User: The target is the glycine cleavage system H protein from Beijerinckia indica subsp. indica.

Target sequence: MSITRYTKDHEYIRVEGETGTVGITDYAQSQLGDVVFVELPAIGKALTKGGEAAVVESVKAASEIYAPVSGEVVAVNEALAEAPGTVNEDAAGKGWFLQIKLADAKELDGLMDEAGYQDFLKTL

Starting nanobody: QVQLVESGGALVQPGGSLRLSCAASGFTVSEKSVSWYRQAPGKEREWVAAIAGGSGRTSYEDSVKGRFTISRDDARNTVYLQMNSLKPEDTAVYYCARSLSEDNGFGFYWGQGTQVTVSS

Predicted structure:
Amino acid sequence: MSITRYTKDHEYIRVEGETGTVGITDYAQSQLGDVVFVELPAIGKALTKGGEAAVVESVKAASEIYAPVSGEVVAVNEALAEAPGTVNEDAAGKGWFLQIKLADAKELDGLMDEAGYQDFLKTL
Amino acid sequence: QVQLVESGGALVQPGGSLRLSCAASGFTVSEKSVSWYRQAPGKEREWVAAIAGGSGRTSYEDSVKGRFTISRDDARNTVYLQMNSLKPEDTAVYYCARSLSEDNGFGFYWGQGTQVTVSS
Repeated sequence: MSITRYTKDHEYIRVEGETGTVGITDYAQSQLGDVVFVELPAIGKALTKGGEAAVVESVKAASEIYAPVSGEVVAVNEALAEAPGTVNEDAAGKGWFLQIKLADAKELDGLMDEAGYQDFLKTL
Repeated sequence: QVQLVESGGALVQPGGSLRLSCAASGFTVSEKSVSWYRQAPGKEREWVAAIAGGSGRTSYEDSVKGRFTISRDDARNTVYLQMNSLKPEDTAVYYCARSLSEDNGFGFYWGQGTQVTVSS
């Protein structure tokens, strides 16, 4: 069973068991435009909820990617170093950034579900 | 408040060298990624190089690899772009930039730019 949650900074986290896959939403990639650079964290790094996890840059914009919840980085999407445009093509799938082992699953309770995120987008 | 001030742009001959500076305030260059972009007359702004916060990993657009070096001086809170073997194609206004973090995350804090002209 998987659960997906969203932040106000347009990150998603898709959780299966104790592992969360983190990336940016389709809205975020559309606002950035053509992605040219992604900086991913080292495997083993401890992330704190709301702390910086990654950087994404496009031809016209940049954004920090903040950790949606606290956890340890257990994987990064190495393909993005050579093919950063994958973020534009399939943000929610092949364009994932990193996977974390959650430190505290209760931190998910403070994040938006899909309906809440869609409502949030209407305010923008 | 975040500010970026570029300096060092000049007129140089082809093959020449130039070092641009980006003085930052309102954030720490060792903690946040900083990039250089450039815009030639009548063209869209293009990414040139980036230096990651923390790790200091650098990345370059293909046409400048081997000629340009991005670096930073943490004590002076300044990012540099050393440009060697300059070509007329490098003529542009150069901007240093940092991502927005305080206003919902898209776009850049930009400097005012510094003009680099490569001409004989």

Reply: Every structure, gain, loss and tie described here is a computed estimate, not a measurement.

User: With the starting nanobody as the reference, what do the replacements S99H, S101R and G107W do?

Reply: They are predicted to be damaging. In the reference, CDR3's S99 hydrogen-bonds to target E64, G107 pairs backbones with target A62, and S101 has no stable partner. The variant cannot be placed reliably, perhaps because larger side chains crowd the loop.

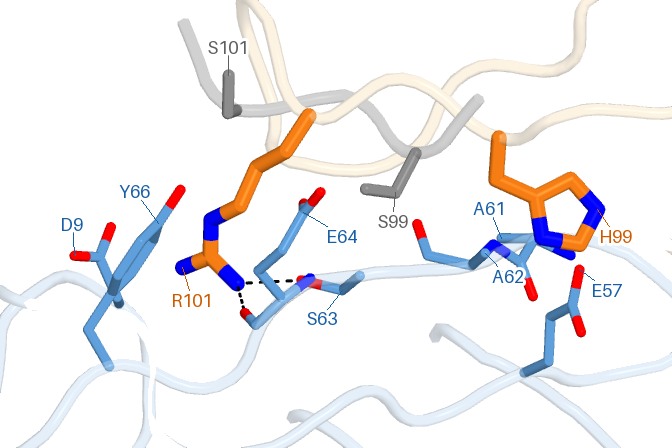
S99H and S101R near target A62, E64 and Y66, with old side chains gray, new ones orange and target residues blue. Only one of the repeated predictions is pictured each time, with dashes for its possible hydrogen bonds; the text counts only contacts that most of the models share.

User: What about K32R, A52G and F108R?

Reply: This trial is inferior by the score, and its binding geometry is uncertain. The original K32 forms a salt bridge with target E52, A52 meets target E39, and F108 lies against target K60, A61 and A62. Arginine may replace that aromatic packing poorly.

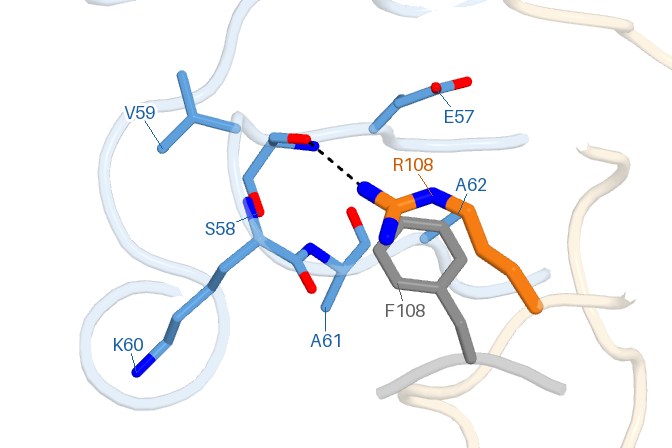
F108R beside target residues E57 through A62.

User: And A52G, S99A and N104G?

Reply: The combination is predicted to be highly advantageous and becomes the reference. A99 gives up the hydrogen bond to target E64 but rests against A62 and S63. G104 gains a backbone hydrogen bond to target D9, while G52 only grazes target E39. Smaller residues may let CDR3 settle closer, though no replacement can be credited alone.

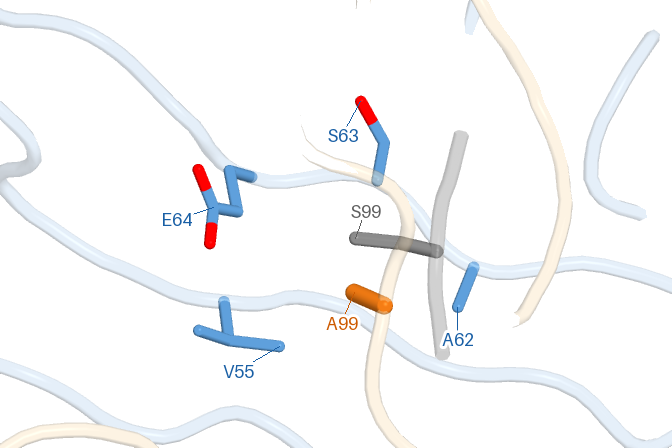
S99A among target V55, A62, S63 and E64.

User: How does G104Q compare?

Reply: It is predicted to be deleterious. The backbone bond to target D9 disappears, and glutamine finds no lasting contact. Glycine probably permits a loop shape that reaches D9.

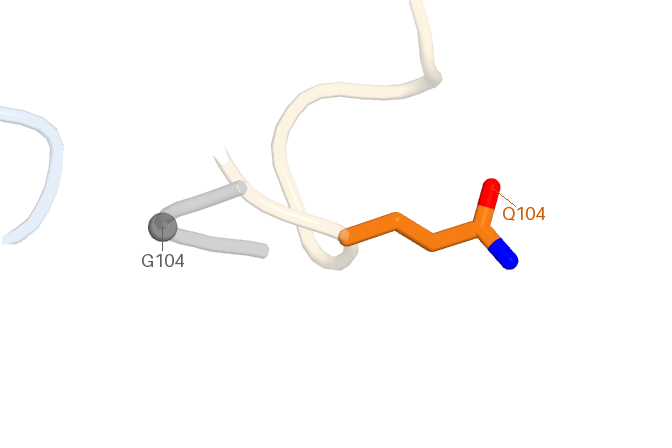
G104Q, with the old binder overlaid on the new pose and no target residue close enough to draw.

User: What happens with E102G, D103S and G105A?

Reply: They are superior by the score and carry forward. D103 sits near the target's similarly charged D9, whereas S103 hydrogen-bonds to it. The backbones of G102 and A105 turn glancing contacts into hydrogen bonds with target Y66 and S63, respectively. Relief of charge repulsion plausibly contributes.

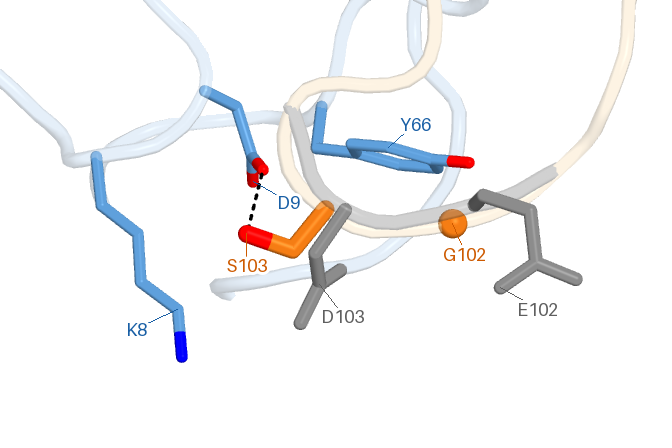
D103S and E102G near target K8, D9 and Y66.

User: Next, L100P, S103P and G104F?

Reply: These are predicted to be severely damaging. Binder positions 103 and 104 both lose their hydrogen bonds to target D9. F104 lies against target D9, H10 and A28, and P100 only brushes the target. The added packing apparently cannot make up for lost bonds or flexibility.

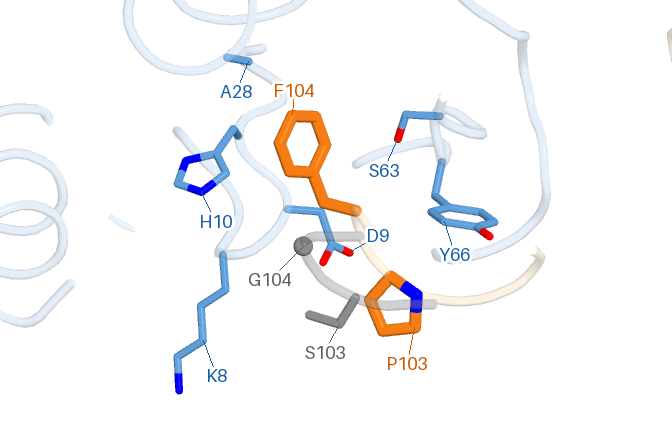
G104F and S103P with target D9, H10, A28 and Y66.

User: How do G53A, R98H and G107R fare?

Reply: By the score, they are far inferior. H98 loses arginine's salt bridge to target E64, although A53 gains a backbone bond to target E39. R107 still pairs with target A62, but the bonds from S103 to target D9 and A105 to target S63 vanish, suggesting a shifted CDR3.

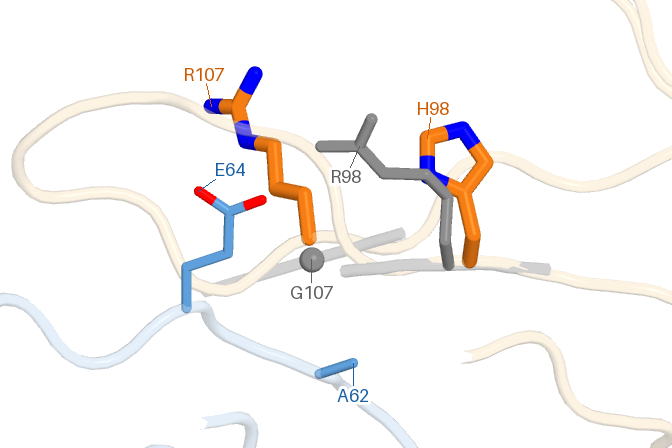
G107R and R98H beside target A62 and E64.

User: What of E31K, A99I and S103D?

Reply: The prediction is strongly deleterious, with no dependable model of the complex. Isoleucine may be too large where A99 meets target A62 and S63, and D103 restores a negative charge where serine bonds to target D9. The original E31 only skims target E52.

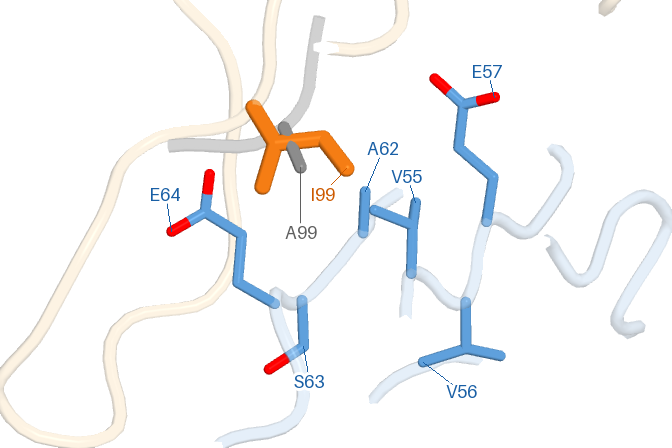
A99I among target V55, E57, A62 and S63.

User: And S35L, F106S and F108I?

Reply: This set is far inferior by the score. In the reference, S35 hydrogen-bonds to target E57, F106 nestles among target H10, A28, Q31, L32 and S63, and F108 covers target E57, A61 and A62. The variant has no trustworthy placement, possibly reflecting the loss of the hydroxyl and both rings.

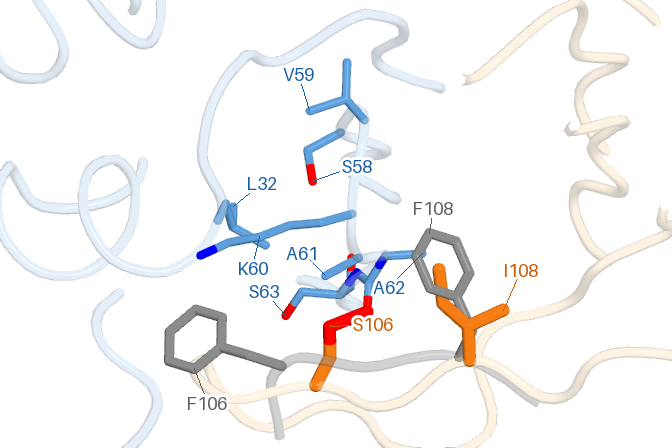
F106S and F108I near target L32, A61, A62 and S63.

User: What do S101D, A105G and F106I give?

Reply: They are predicted to be very damaging. D101 puts a negative charge beside target E64 in place of a hydrogen bond, and G105 loses the backbone bond to target S63. I106 keeps target Q31 and L32 and adds A61, but misses H10, A28 and S63. Any of these could contribute.

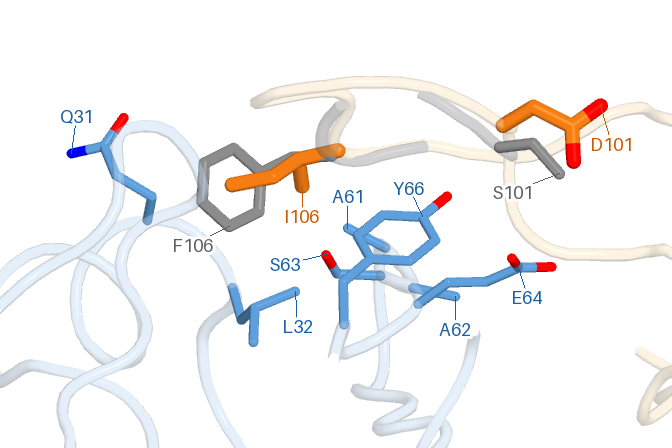
F106I and S101D with target Q31, L32, S63 and E64.

User: How about S33T?

Reply: It is predicted to be beneficial and joins the reference. In CDR1, serine only brushes target F37, E39 and V55, while threonine sits against F37 and V55. Its extra methyl group probably suits this hydrophobic patch. Elsewhere, binder R57 gains contacts, while binder Y37 and F108 lose some.

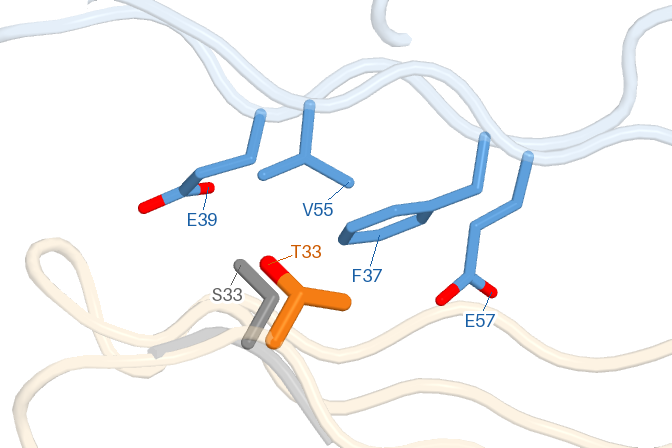
S33T beside target F37, E39, V55 and E57.

User: What does G107I do?

Reply: The result is far inferior by the score. Backbone pairing with target A62 is lost, along with the bonds from S103 to target D9 and A105 to target S63. Binder Y37 and W47 gain contacts, but a bulky residue at 107 seems to disturb CDR3 too much.

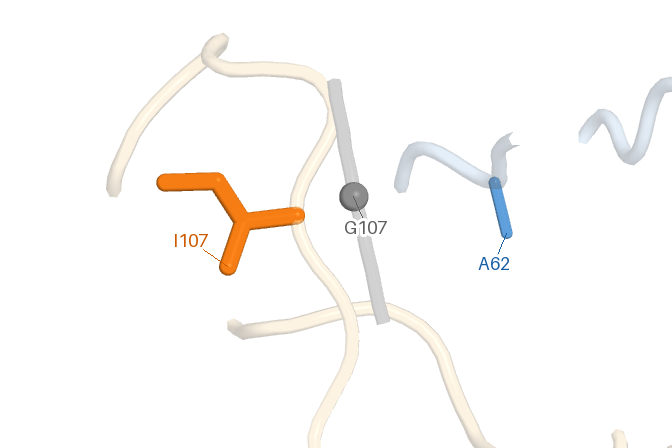
G107I next to target A62.

User: Then A50F, G104T and F106T?

Reply: Together they are predicted to be highly deleterious, and the pose is unresolved. Phenylalanine may crowd target F37, where A50 fits. The threonines may compromise G104's bond to target D9 and F106's packing around target H10 and L32.

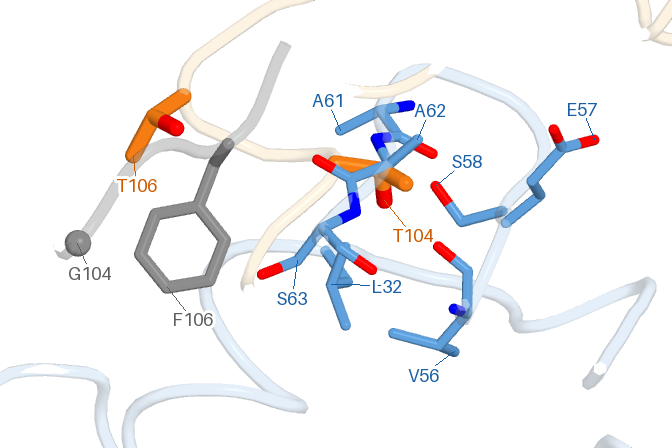
F106T and G104T overlaid on the earlier design's pose, near target L32, A61, A62 and S63.

User: What is the effect of R57M?

Reply: It is predicted to be damaging. This CDR2 arginine lies along target F37 and A81 and hydrogen-bonds to the backbone of V38. Methionine, whose side chain cannot donate that bond, holds none of these contacts.

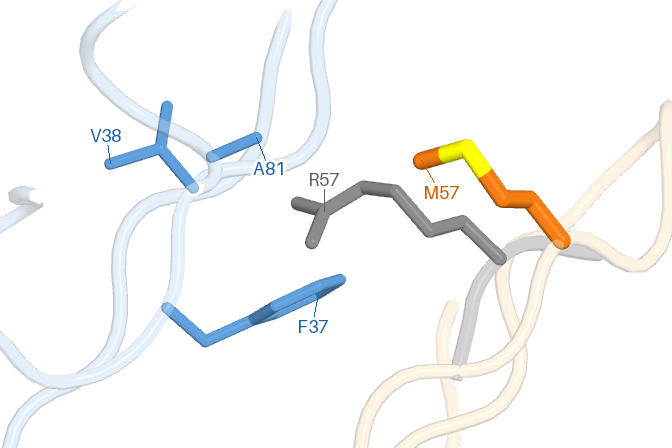
R57M near target F37, V38 and A81.

User: And G53A, S103E and G107R?

Reply: By the score, this trial is markedly inferior. E103 loses serine's bond to target D9, perhaps through repulsion, and A53 stays marginal at target E39. R107 retains its pairing with target A62, yet the bonds from A105 to target S63 and S55 to target E39 are gone.

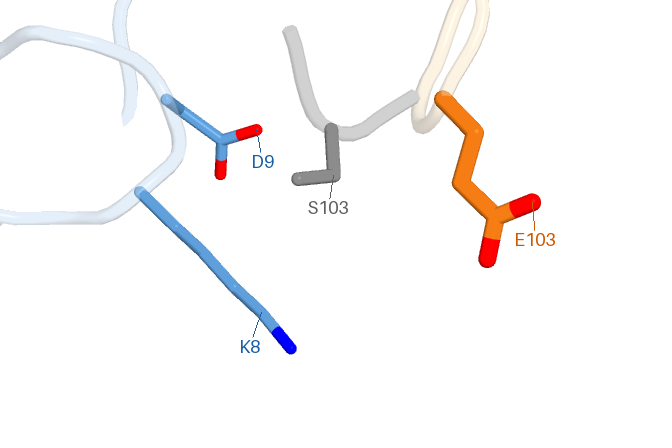
S103E beside target K8 and D9.

User: How does A105R fare?

Reply: It is predicted to be neutral, so the reference keeps A105. The hydrogen bond to target S63 survives, probably because it uses the backbone and leaves room for a longer side chain.

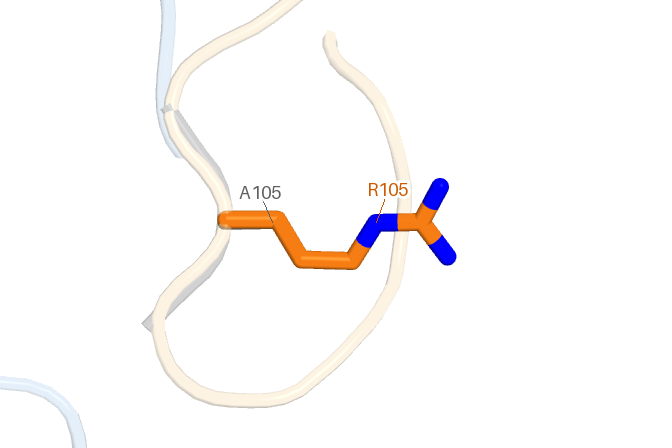
A105R, with no target residue near enough to draw.

User: What about R57Y?

Reply: It is inferior by the score. Tyrosine preserves contact with target F37, but loses A81 and the bond to V38. Although binder T33 and Y37 gain contacts, this result and the methionine trial suggest that arginine's reach and hydrogen bonding matter.

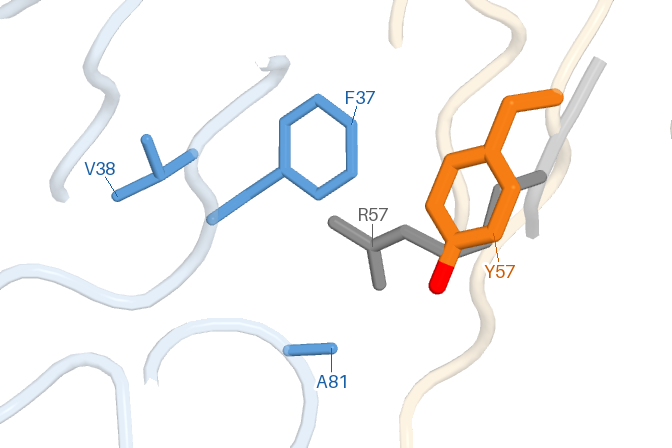
R57Y with target F37, V38 and A81.

User: And S35E, G102N and G107Y?

Reply: They are predicted to be severely deleterious, leaving no reliable pose. E35 may repel target E57, serine's former partner. The glycine replacements may disrupt the backbone bonds from G102 to target Y66 and G107 to target A62.

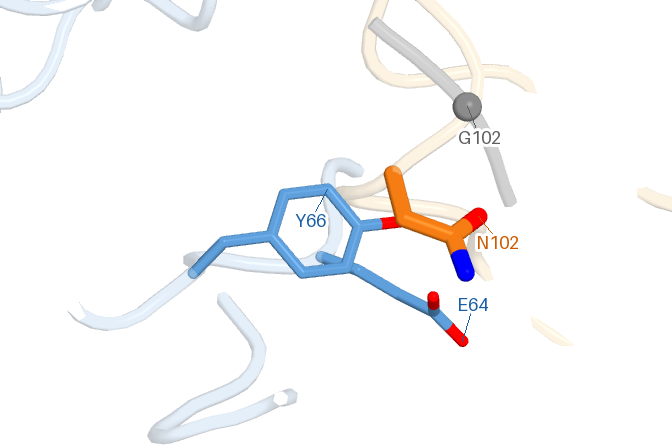
G102N overlaid on the earlier design's pose, near target E64 and Y66.

User: Which design is best overall, and what does this target want?

Reply: The best carries S33T, A52G, S99A, E102G, D103S, N104G and G105A. It is far superior to the start by the score, and its interface is predicted with confidence.

Its sequence: QVQLVESGGALVQPGGSLRLSCAASGFTVSEKTVSWYRQAPGKEREWVAAIGGGSGRTSYEDSVKGRFTISRDDARNTVYLQMNSLKPEDTAVYYCARALSGSGAFGFYWGQGTQVTVSS

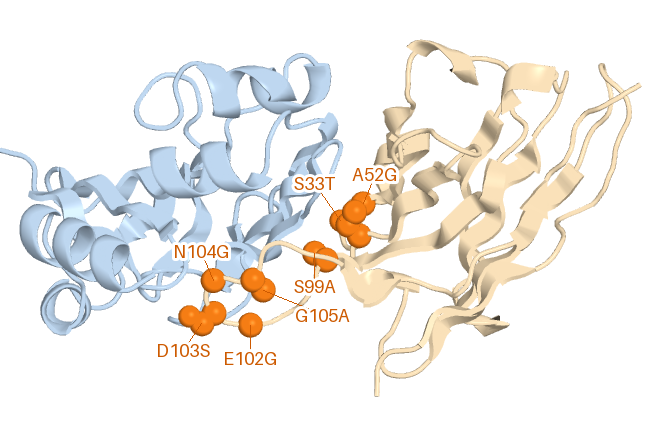
The final complex, with the target pale blue, the binder pale orange and side chains that differ from the start as orange spheres.

The predictions favor a CDR3 with small residues that bonds extensively through its backbone: G102 to target Y66, G104 to target D9, A105 to target S63 and G107 to target A62. Single replacements support glycine at 104 and 107, while 105 tolerates arginine. A compact A99 and aromatic F106 and F108 supply packing, though the evidence for them comes from combined replacements.

The target's acidic residues are best met by hydroxyls or positive charges: binder S103 at D9, S35 at E57, S55 at E39, K32 at E52, and K32, R98 and S101 at E64. Around target F37, the predictions favor threonine at binder position 33 and arginine at 57. They disfavor acidic side chains facing target D9, E57 or E64, bulk at binder positions 99, 104 or 107, and removal of the rings at 106 and 108.